# Mutating a minibinder against a YceI-like protein

The target was a lipid/polyisoprenoid-binding YceI-like domain-containing protein from Flavobacteriales, possibly one domain of it.

Target sequence: MKKIAIVLGVVCLTTFSCTENKVEENVNKPIEEVVVTQEEPSDIVDGVVKNSVVKWIGFKTTEKLAVNGTFDAVQVTDTKEGTTPEQVLEGAKVRVVVSSINSGAEDRDGKLKMILFGAMENTADIYGVINFKGGKTYITFTLNNVSKEYEVASKFENNVFTINTTVDLANFNANAAVEALNTACGDLHKGADGVTKTWSEVEIEGSIEFSEEFGK

Starting binder: MFFEQYFSREFIRRERGYLEEFFEEYPLEFFKEYLRRALESDERFTAKDLEMGYHAALYLQYLEYEDPEGYDEELEELIRRYLRKLRRQRRQ

A model of the two together, with the target as the first chain:
């Protein structure tokens, strides 16, 4: 039986390097819910992260036209001493400040904040917890009072740790929120066929730039 | 407080001129009357209902940050009811 099946508070095999250009389909289904009941002694340090940002791509109309944006206020805490990104980021907590959403259009940002996120619960912040297992990167997202673990693509280049995944808001009980946004956006989300549509799938790229280079 | 999760102080400060002009045309009582009517219906919110709810919340957050003596607790409760209806509004 595999000894690495211990899930709660996993301080697992930390031998991972960044996964380079891993083209795994991001699984829209959560792998596992995580209940955190353990507190491990830790060598948590502050100030290891210089900058972090989340980029998102939403989609509208039946043609699935992209709408690009960011969250500009992203905080990473519970980092550790280490000589690799994986060692530093194991168990790290990512706080995404929803009011920092930026699509380049203030009216769209307002509708996203009050209508999309306003139709959800406890959404001042979106949280992620980073874990590494079996050479793979996982993020436990918490949104709308729902926590789900996703396997994500990751890479480390130019002192920046980057993850990529696709998240379906339906997995976070947010279909009503997506529909409310779709109604509020009306003609802006209407395609050539006259159908108003807002997709629940969102592409996510999270980036963490470290304060100091590893191995220097 | 309650609405700081939707609007930062920096955002409210940046939009101050727009908000003041808008709220001269749509004073606090208009939002309260609008929301009372919208919340008594069992029908899904229209696009206008969603726009008015958005602006009502923005107004309340503006009051909290820029004119706290004008903060209106009845409007806050109406917006809480608005958010609950949004969450219940299903596509079935």

Nothing was measured in the laboratory: every structure and every verdict on a mutation came from computer prediction.

1. The first candidate combined Y6F, L50Y and G53A, and the modelled interface held about level. In a shifted pose, binder Phe6 kept its contacts with target Lys113 and Met114, lost Gly118, and gained a backbone hydrogen bond to Lys113. The larger Tyr50 added target Ala180 to the Ile115, Thr183 and Ala184 that leucine had covered. Binder position 53 only grazed target Met114, before and after. The starting design remained the current lead.

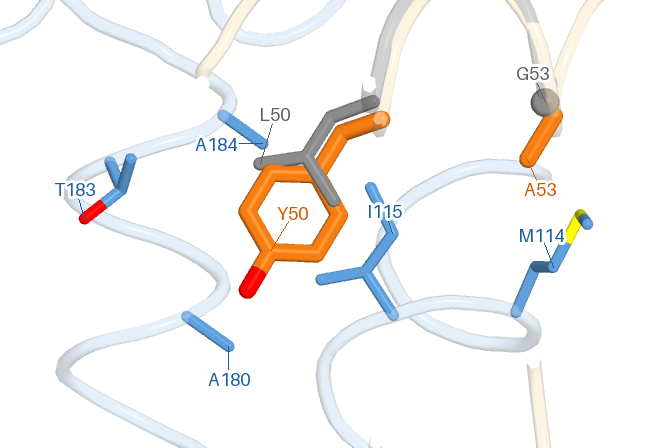
L50Y and G53A near target Met114, Ile115, Ala180, Thr183 and Ala184, with the old binder overlaid on the new pose; old side chains are gray, new ones orange and target residues blue. These views use one predicted model apiece and draw its polar contacts as dashes; the description keeps to bonds found in a majority of the models.

2. With Y82W, L86N and R90I, all in binder helix 4, the modelled interface deteriorated. No reliable pose emerged, so only the old contacts offered clues. Binder Leu86 had rested against target Ala119, while Tyr82 and Arg90 had just brushed target Met114 and Ala176, respectively. Polar asparagine may have suited that nonpolar contact poorly, but no mutation could be singled out.

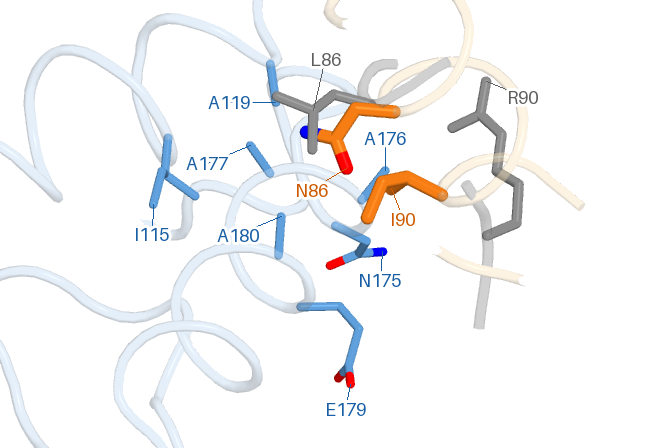
R90I and L86N overlaid on the earlier pose, near target Ile115, Ala119, Ala176 and Ala180.

3. A47G and L86F together made the modelled interface deteriorate, again leaving the binder's placement uncertain. Binder Ala47 had scarcely reached target Thr183, but glycine could have loosened helix 3. A rigid ring might also have fitted badly where Leu86 had met target Ala119. Neither mutation was kept.

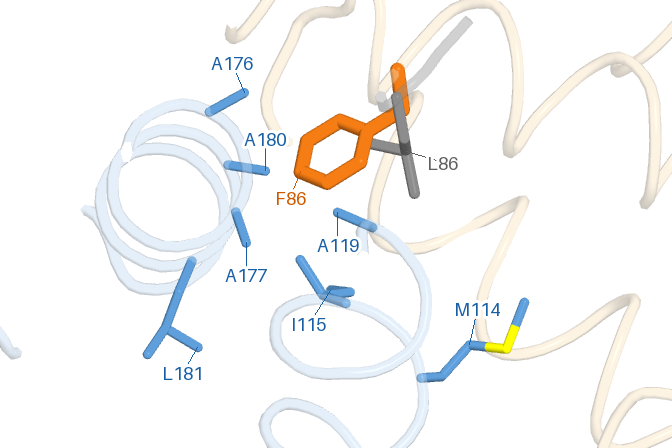
L86F overlaid on the earlier pose, near target Met114, Ile115, Ala119 and Ala180.

4. Next came R14K, L50F and L83E, and the modelled interface deteriorated, with no dependable pose. Binder Arg14 had formed a salt bridge with target Glu106, and Leu50 had covered target Ile115, Thr183 and Ala184; both replacements were chemically similar. L83E was the likeliest culprit, since it put a charge where leucine had met target Met114 and Gly118, and burying a charge is costly.

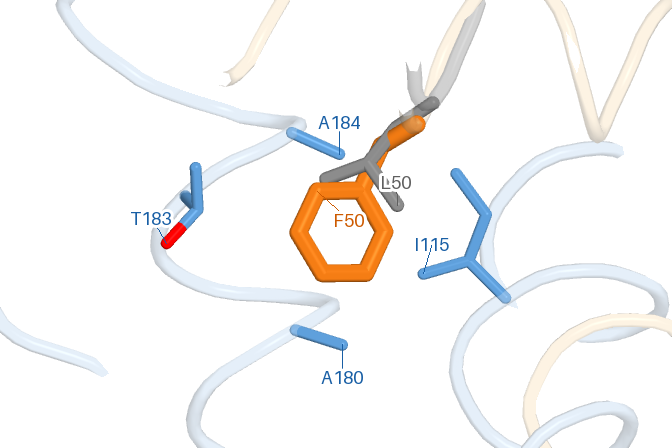
L50F overlaid on the earlier pose, beside target Ile115, Ala180, Thr183 and Ala184.

5. The pair F7Y and L83F also led the modelled interface to deteriorate, and the binder could not be placed with confidence. Both original side chains had leaned on target Met114. An added hydroxyl or a bulkier ring may have disturbed that nonpolar cluster. The starting design stayed in front.

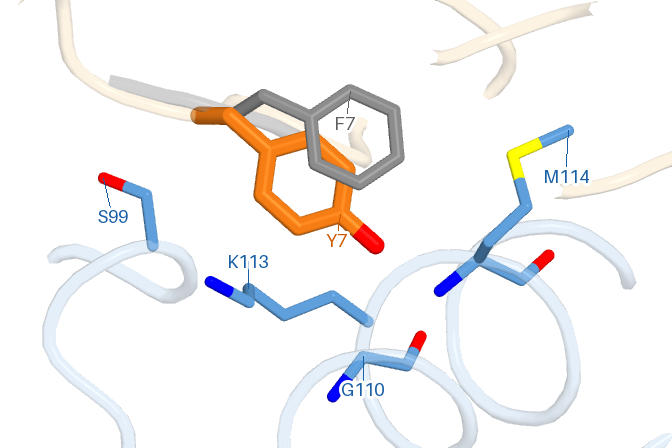
F7Y overlaid on the earlier pose, near target Gly110, Lys113 and Met114.

6. When Y6F and L50Y were made together, the modelled interface improved. As in candidate 1, the pose shifted, binder Phe6 made a backbone hydrogen bond to target Lys113, and Tyr50 spread across target Ile115, Ala180, Thr183 and Ala184, a largely nonpolar patch suited to a broad ring. Binder Gln5 and Tyr54 gained hydrogen bonds to target Lys113 and the Asp107 backbone, respectively, and Leu86 reached target Ile115. The pair shared the credit and became the current lead. Candidate 1 differed only by G53A, so that extra methyl group apparently cancelled the gain.

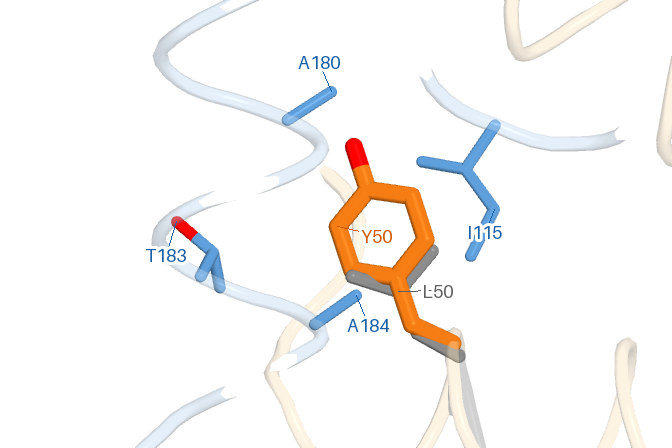
L50Y beside target Ile115, Ala180, Thr183 and Ala184, with the old binder overlaid on the new pose.

7. E21K left the modelled interface essentially unchanged. Binder position 21, in helix 1, had no lasting target contact with either charge, which probably explained the indifference. A new contact between binder Glu51 and target Thr15 brought no evident benefit, and the mutation was dropped.

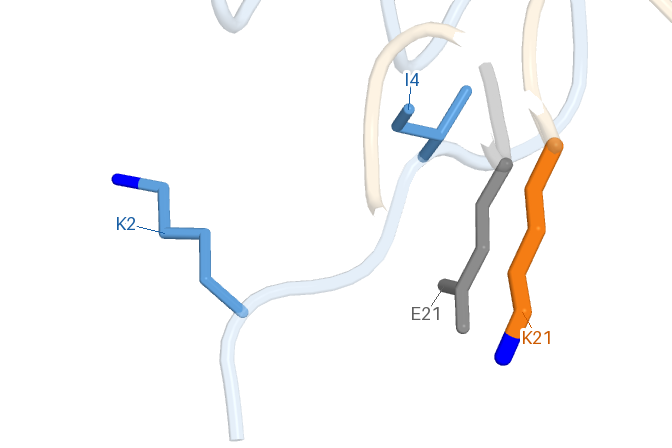
E21K, with target Lys2 and Ile4.

8. Under E15D, A47T and R90L, the modelled interface deteriorated. Binder position 15 made no stable contact either way, while Thr47 traded alanine's contact with target Thr183 for a hydrogen bond to its backbone. In the current lead, Arg90 formed a salt bridge with target Glu121; leucine could not, and lay against target Ala176 and Ala180. The shifted pose also broke hydrogen bonds from binder Ser8 and Tyr54 to target Glu106 and Asp107, and parted Leu86 from target Ile115. These losses plausibly outweighed the new contacts.

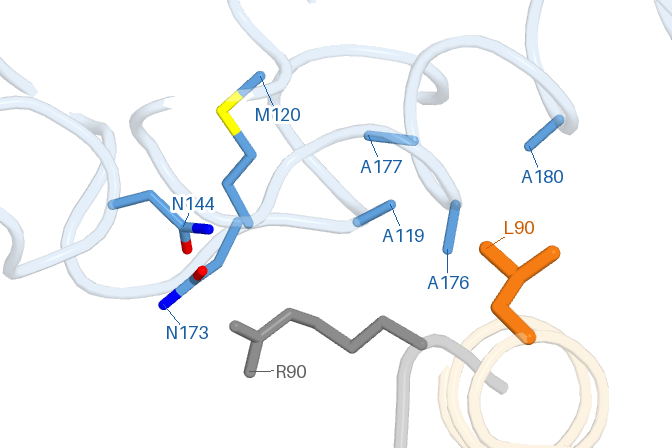
R90L among target Ala119, Met120, Ala176 and Ala180.

9. A candidate carrying F30D, G70E and L86I improved the modelled interface. Only position 86 consistently touched the target: as the pose shifted, isoleucine kept target Ile115 and Ala119 but gave up Gly118. The contacts did not explain the gain, which could equally have come from the two acidic residues away from the interface. All three mutations passed into the current lead.

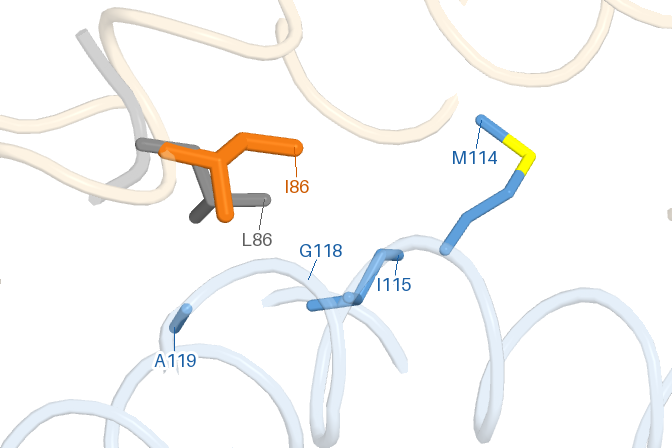
L86I near target Met114, Ile115, Gly118 and Ala119, with the old binder overlaid on the new pose.

10. With I79L alone, the modelled interface improved. Neither side chain held a contact with the target, and in the shifted pose binder Ala57 lost target Met114 while Ile86 lost target Ile115. The benefit was therefore presumably indirect; leucine favors helices more than isoleucine and may have settled helix 4. This candidate became the current lead.

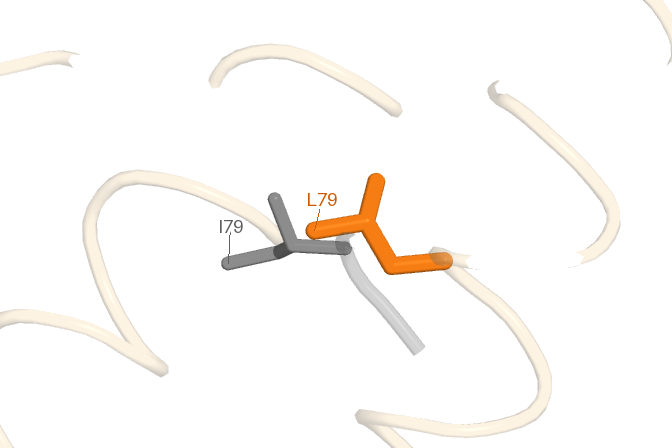
I79L, with no target residue close enough to be drawn.

11. Y50Q with R90Y caused the modelled interface to deteriorate sharply. Smaller, polar Gln50 retained target Thr183 and Ala184 but lost Ile115 and Ala180. Binder Tyr90 lay against target Ala176 and Ala180, giving up arginine's contact with Ala119 and salt bridge with Glu121. The pose moved, and binder Leu83 left target Met114. Either mutation, or both, could have been responsible.

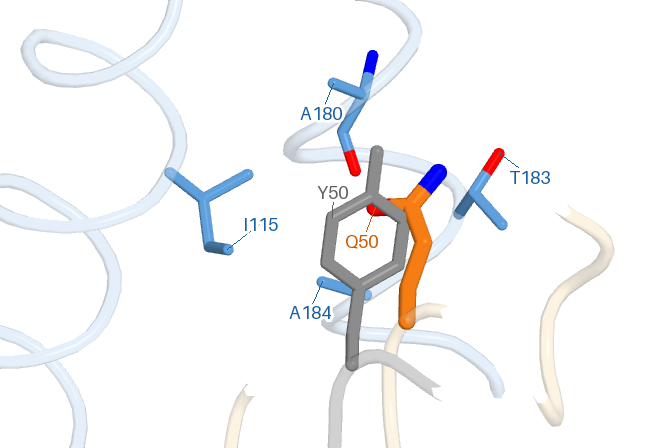
Y50Q beside target Ile115, Ala180, Thr183 and Ala184.

12. After the single mutation F45E, the modelled interface deteriorated markedly. This binder loop position only skimmed target Thr183 in either form, so its direct contacts offered little explanation. The phenylalanine may have supported the binder's own fold in a way glutamate could not. In the altered pose, binder Tyr54 lost target Asp107, although Arg87 gained target Ala119.

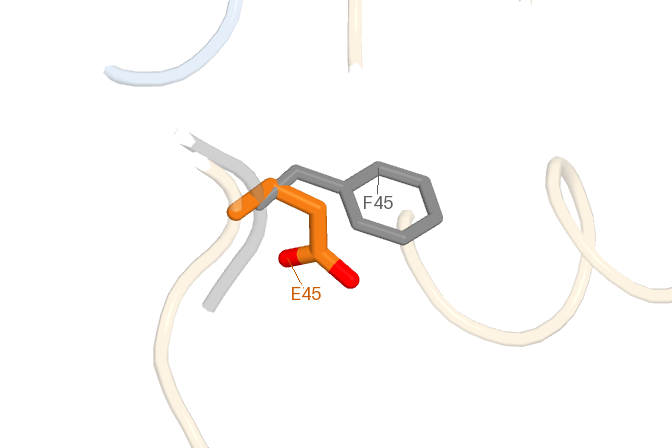
F45E, with the old binder overlaid on the new pose and no target residue near enough to be drawn.

13. F2L and Y65A were tried together, and the modelled interface deteriorated severely, with no trustworthy pose. Neither binder Phe2 nor Tyr65 had made a persistent target contact. Removing two aromatic rings may have weakened the binder's internal packing, though that was only an inference.

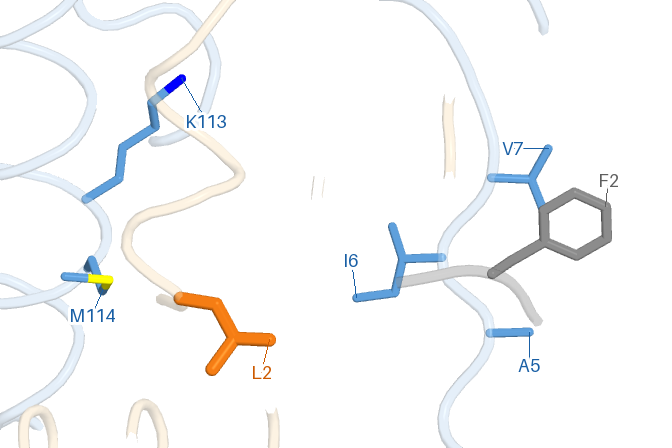
F2L overlaid on the earlier pose, near target Ala5, Ile6, Val7, Lys113 and Met114.

14. I86F produced a large deterioration in the modelled interface. Yet the ring touched more of the target, adding Ile115 and Ala180 to Ala119, and binder Arg90 gained a hydrogen bond to the Ala119 backbone. The pose shifted, and binder Tyr54 lost target Asp107. Phenylalanine's bulk probably displaced the binder, a reading that also fitted candidate 3. More contacts did not mean a better fit.

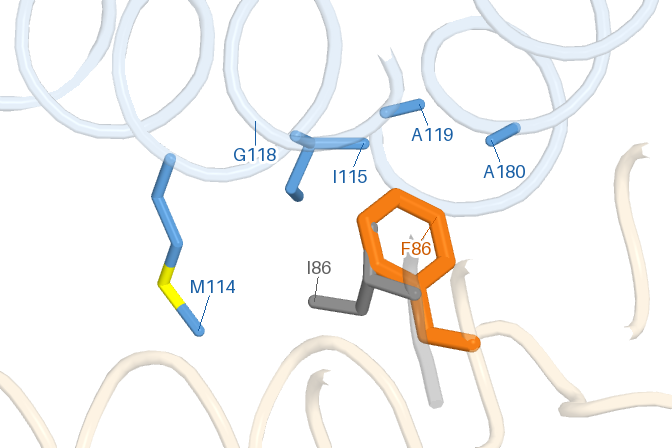
I86F among target Met114, Ile115, Gly118, Ala119 and Ala180.

15. With Y50M and R90Y, the modelled interface deteriorated steeply. Binder Met50 kept target Ala180, Thr183 and Ala184 but missed Ile115. Tyr90 met target Ala176, Glu179 and Ala180, again forfeiting the Glu121 salt bridge. Binder Ala57 regained target Met114 in the shifted pose. Because candidate 11 also carried R90Y and also lost tyrosine at 50, the two effects could not be separated.

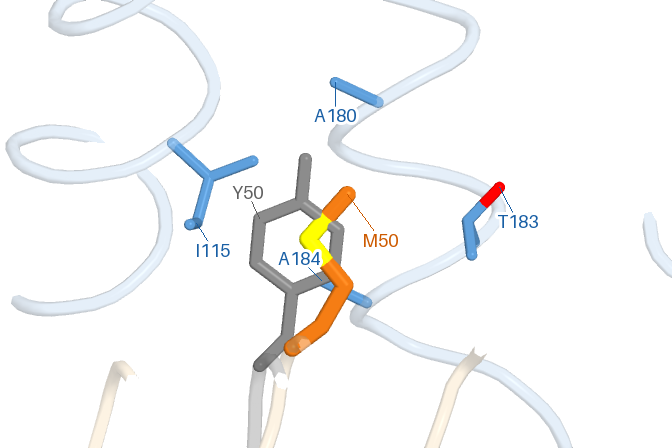
Y50M beside target Ile115, Ala180, Thr183 and Ala184.

Candidate 10 was the best design overall, carrying Y6F, F30D, L50Y, G70E, I79L and L86I. Its modelled interface was confidently predicted and greatly improved over the start.

Final binder: MFFEQFFSREFIRRERGYLEEFFEEYPLEDFKEYLRRALESDERFTAKDYEMGYHAALYLQYLEYEDPEEYDEELEELLRRYLRKIRRQRRQ

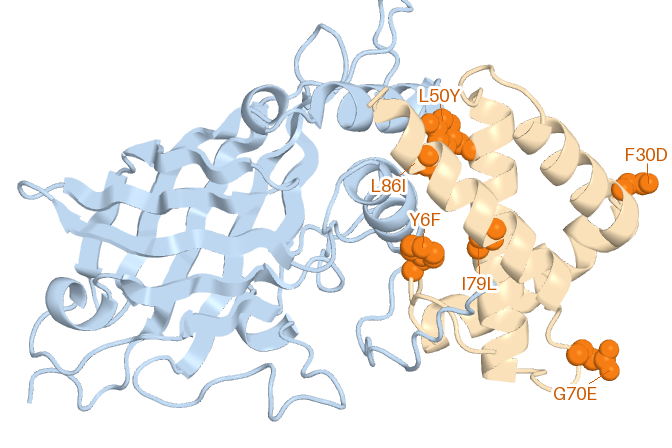
The whole final complex, with the target pale blue, the binder pale orange and side chains that differ from the start as orange spheres.

For this target, the predictions favored a nonpolar center flanked by salt bridges. In the center, binder Phe6 met target Lys113 and Met114, Phe7 met Gly110, and Leu83 met Met114. They favored a broad tyrosine at binder position 50, spanning target Ile115, Ala180, Thr183 and Ala184, and an aliphatic side chain such as isoleucine at 86, against target Ala119. On one flank, binder Ser8 and Arg14 offered target Glu106 a hydrogen bond and a positive charge, while aromatic Phe11 and Tyr54 covered target Glu106, Asp107 and Lys111. On the other, binder Arg90 paired with target Glu121. Leucine at 79 helped without direct contact.

The clearest things to avoid in the binder were phenylalanine at 86, glutamate at 45 and, alongside Phe6 and Tyr50, alanine at 53. On evidence from combined mutations only, the predictions also disfavored replacing Arg90 with an uncharged residue, shrinking Tyr50, putting a charge or ring at 83, and removing the aromatic rings at 2 and 65.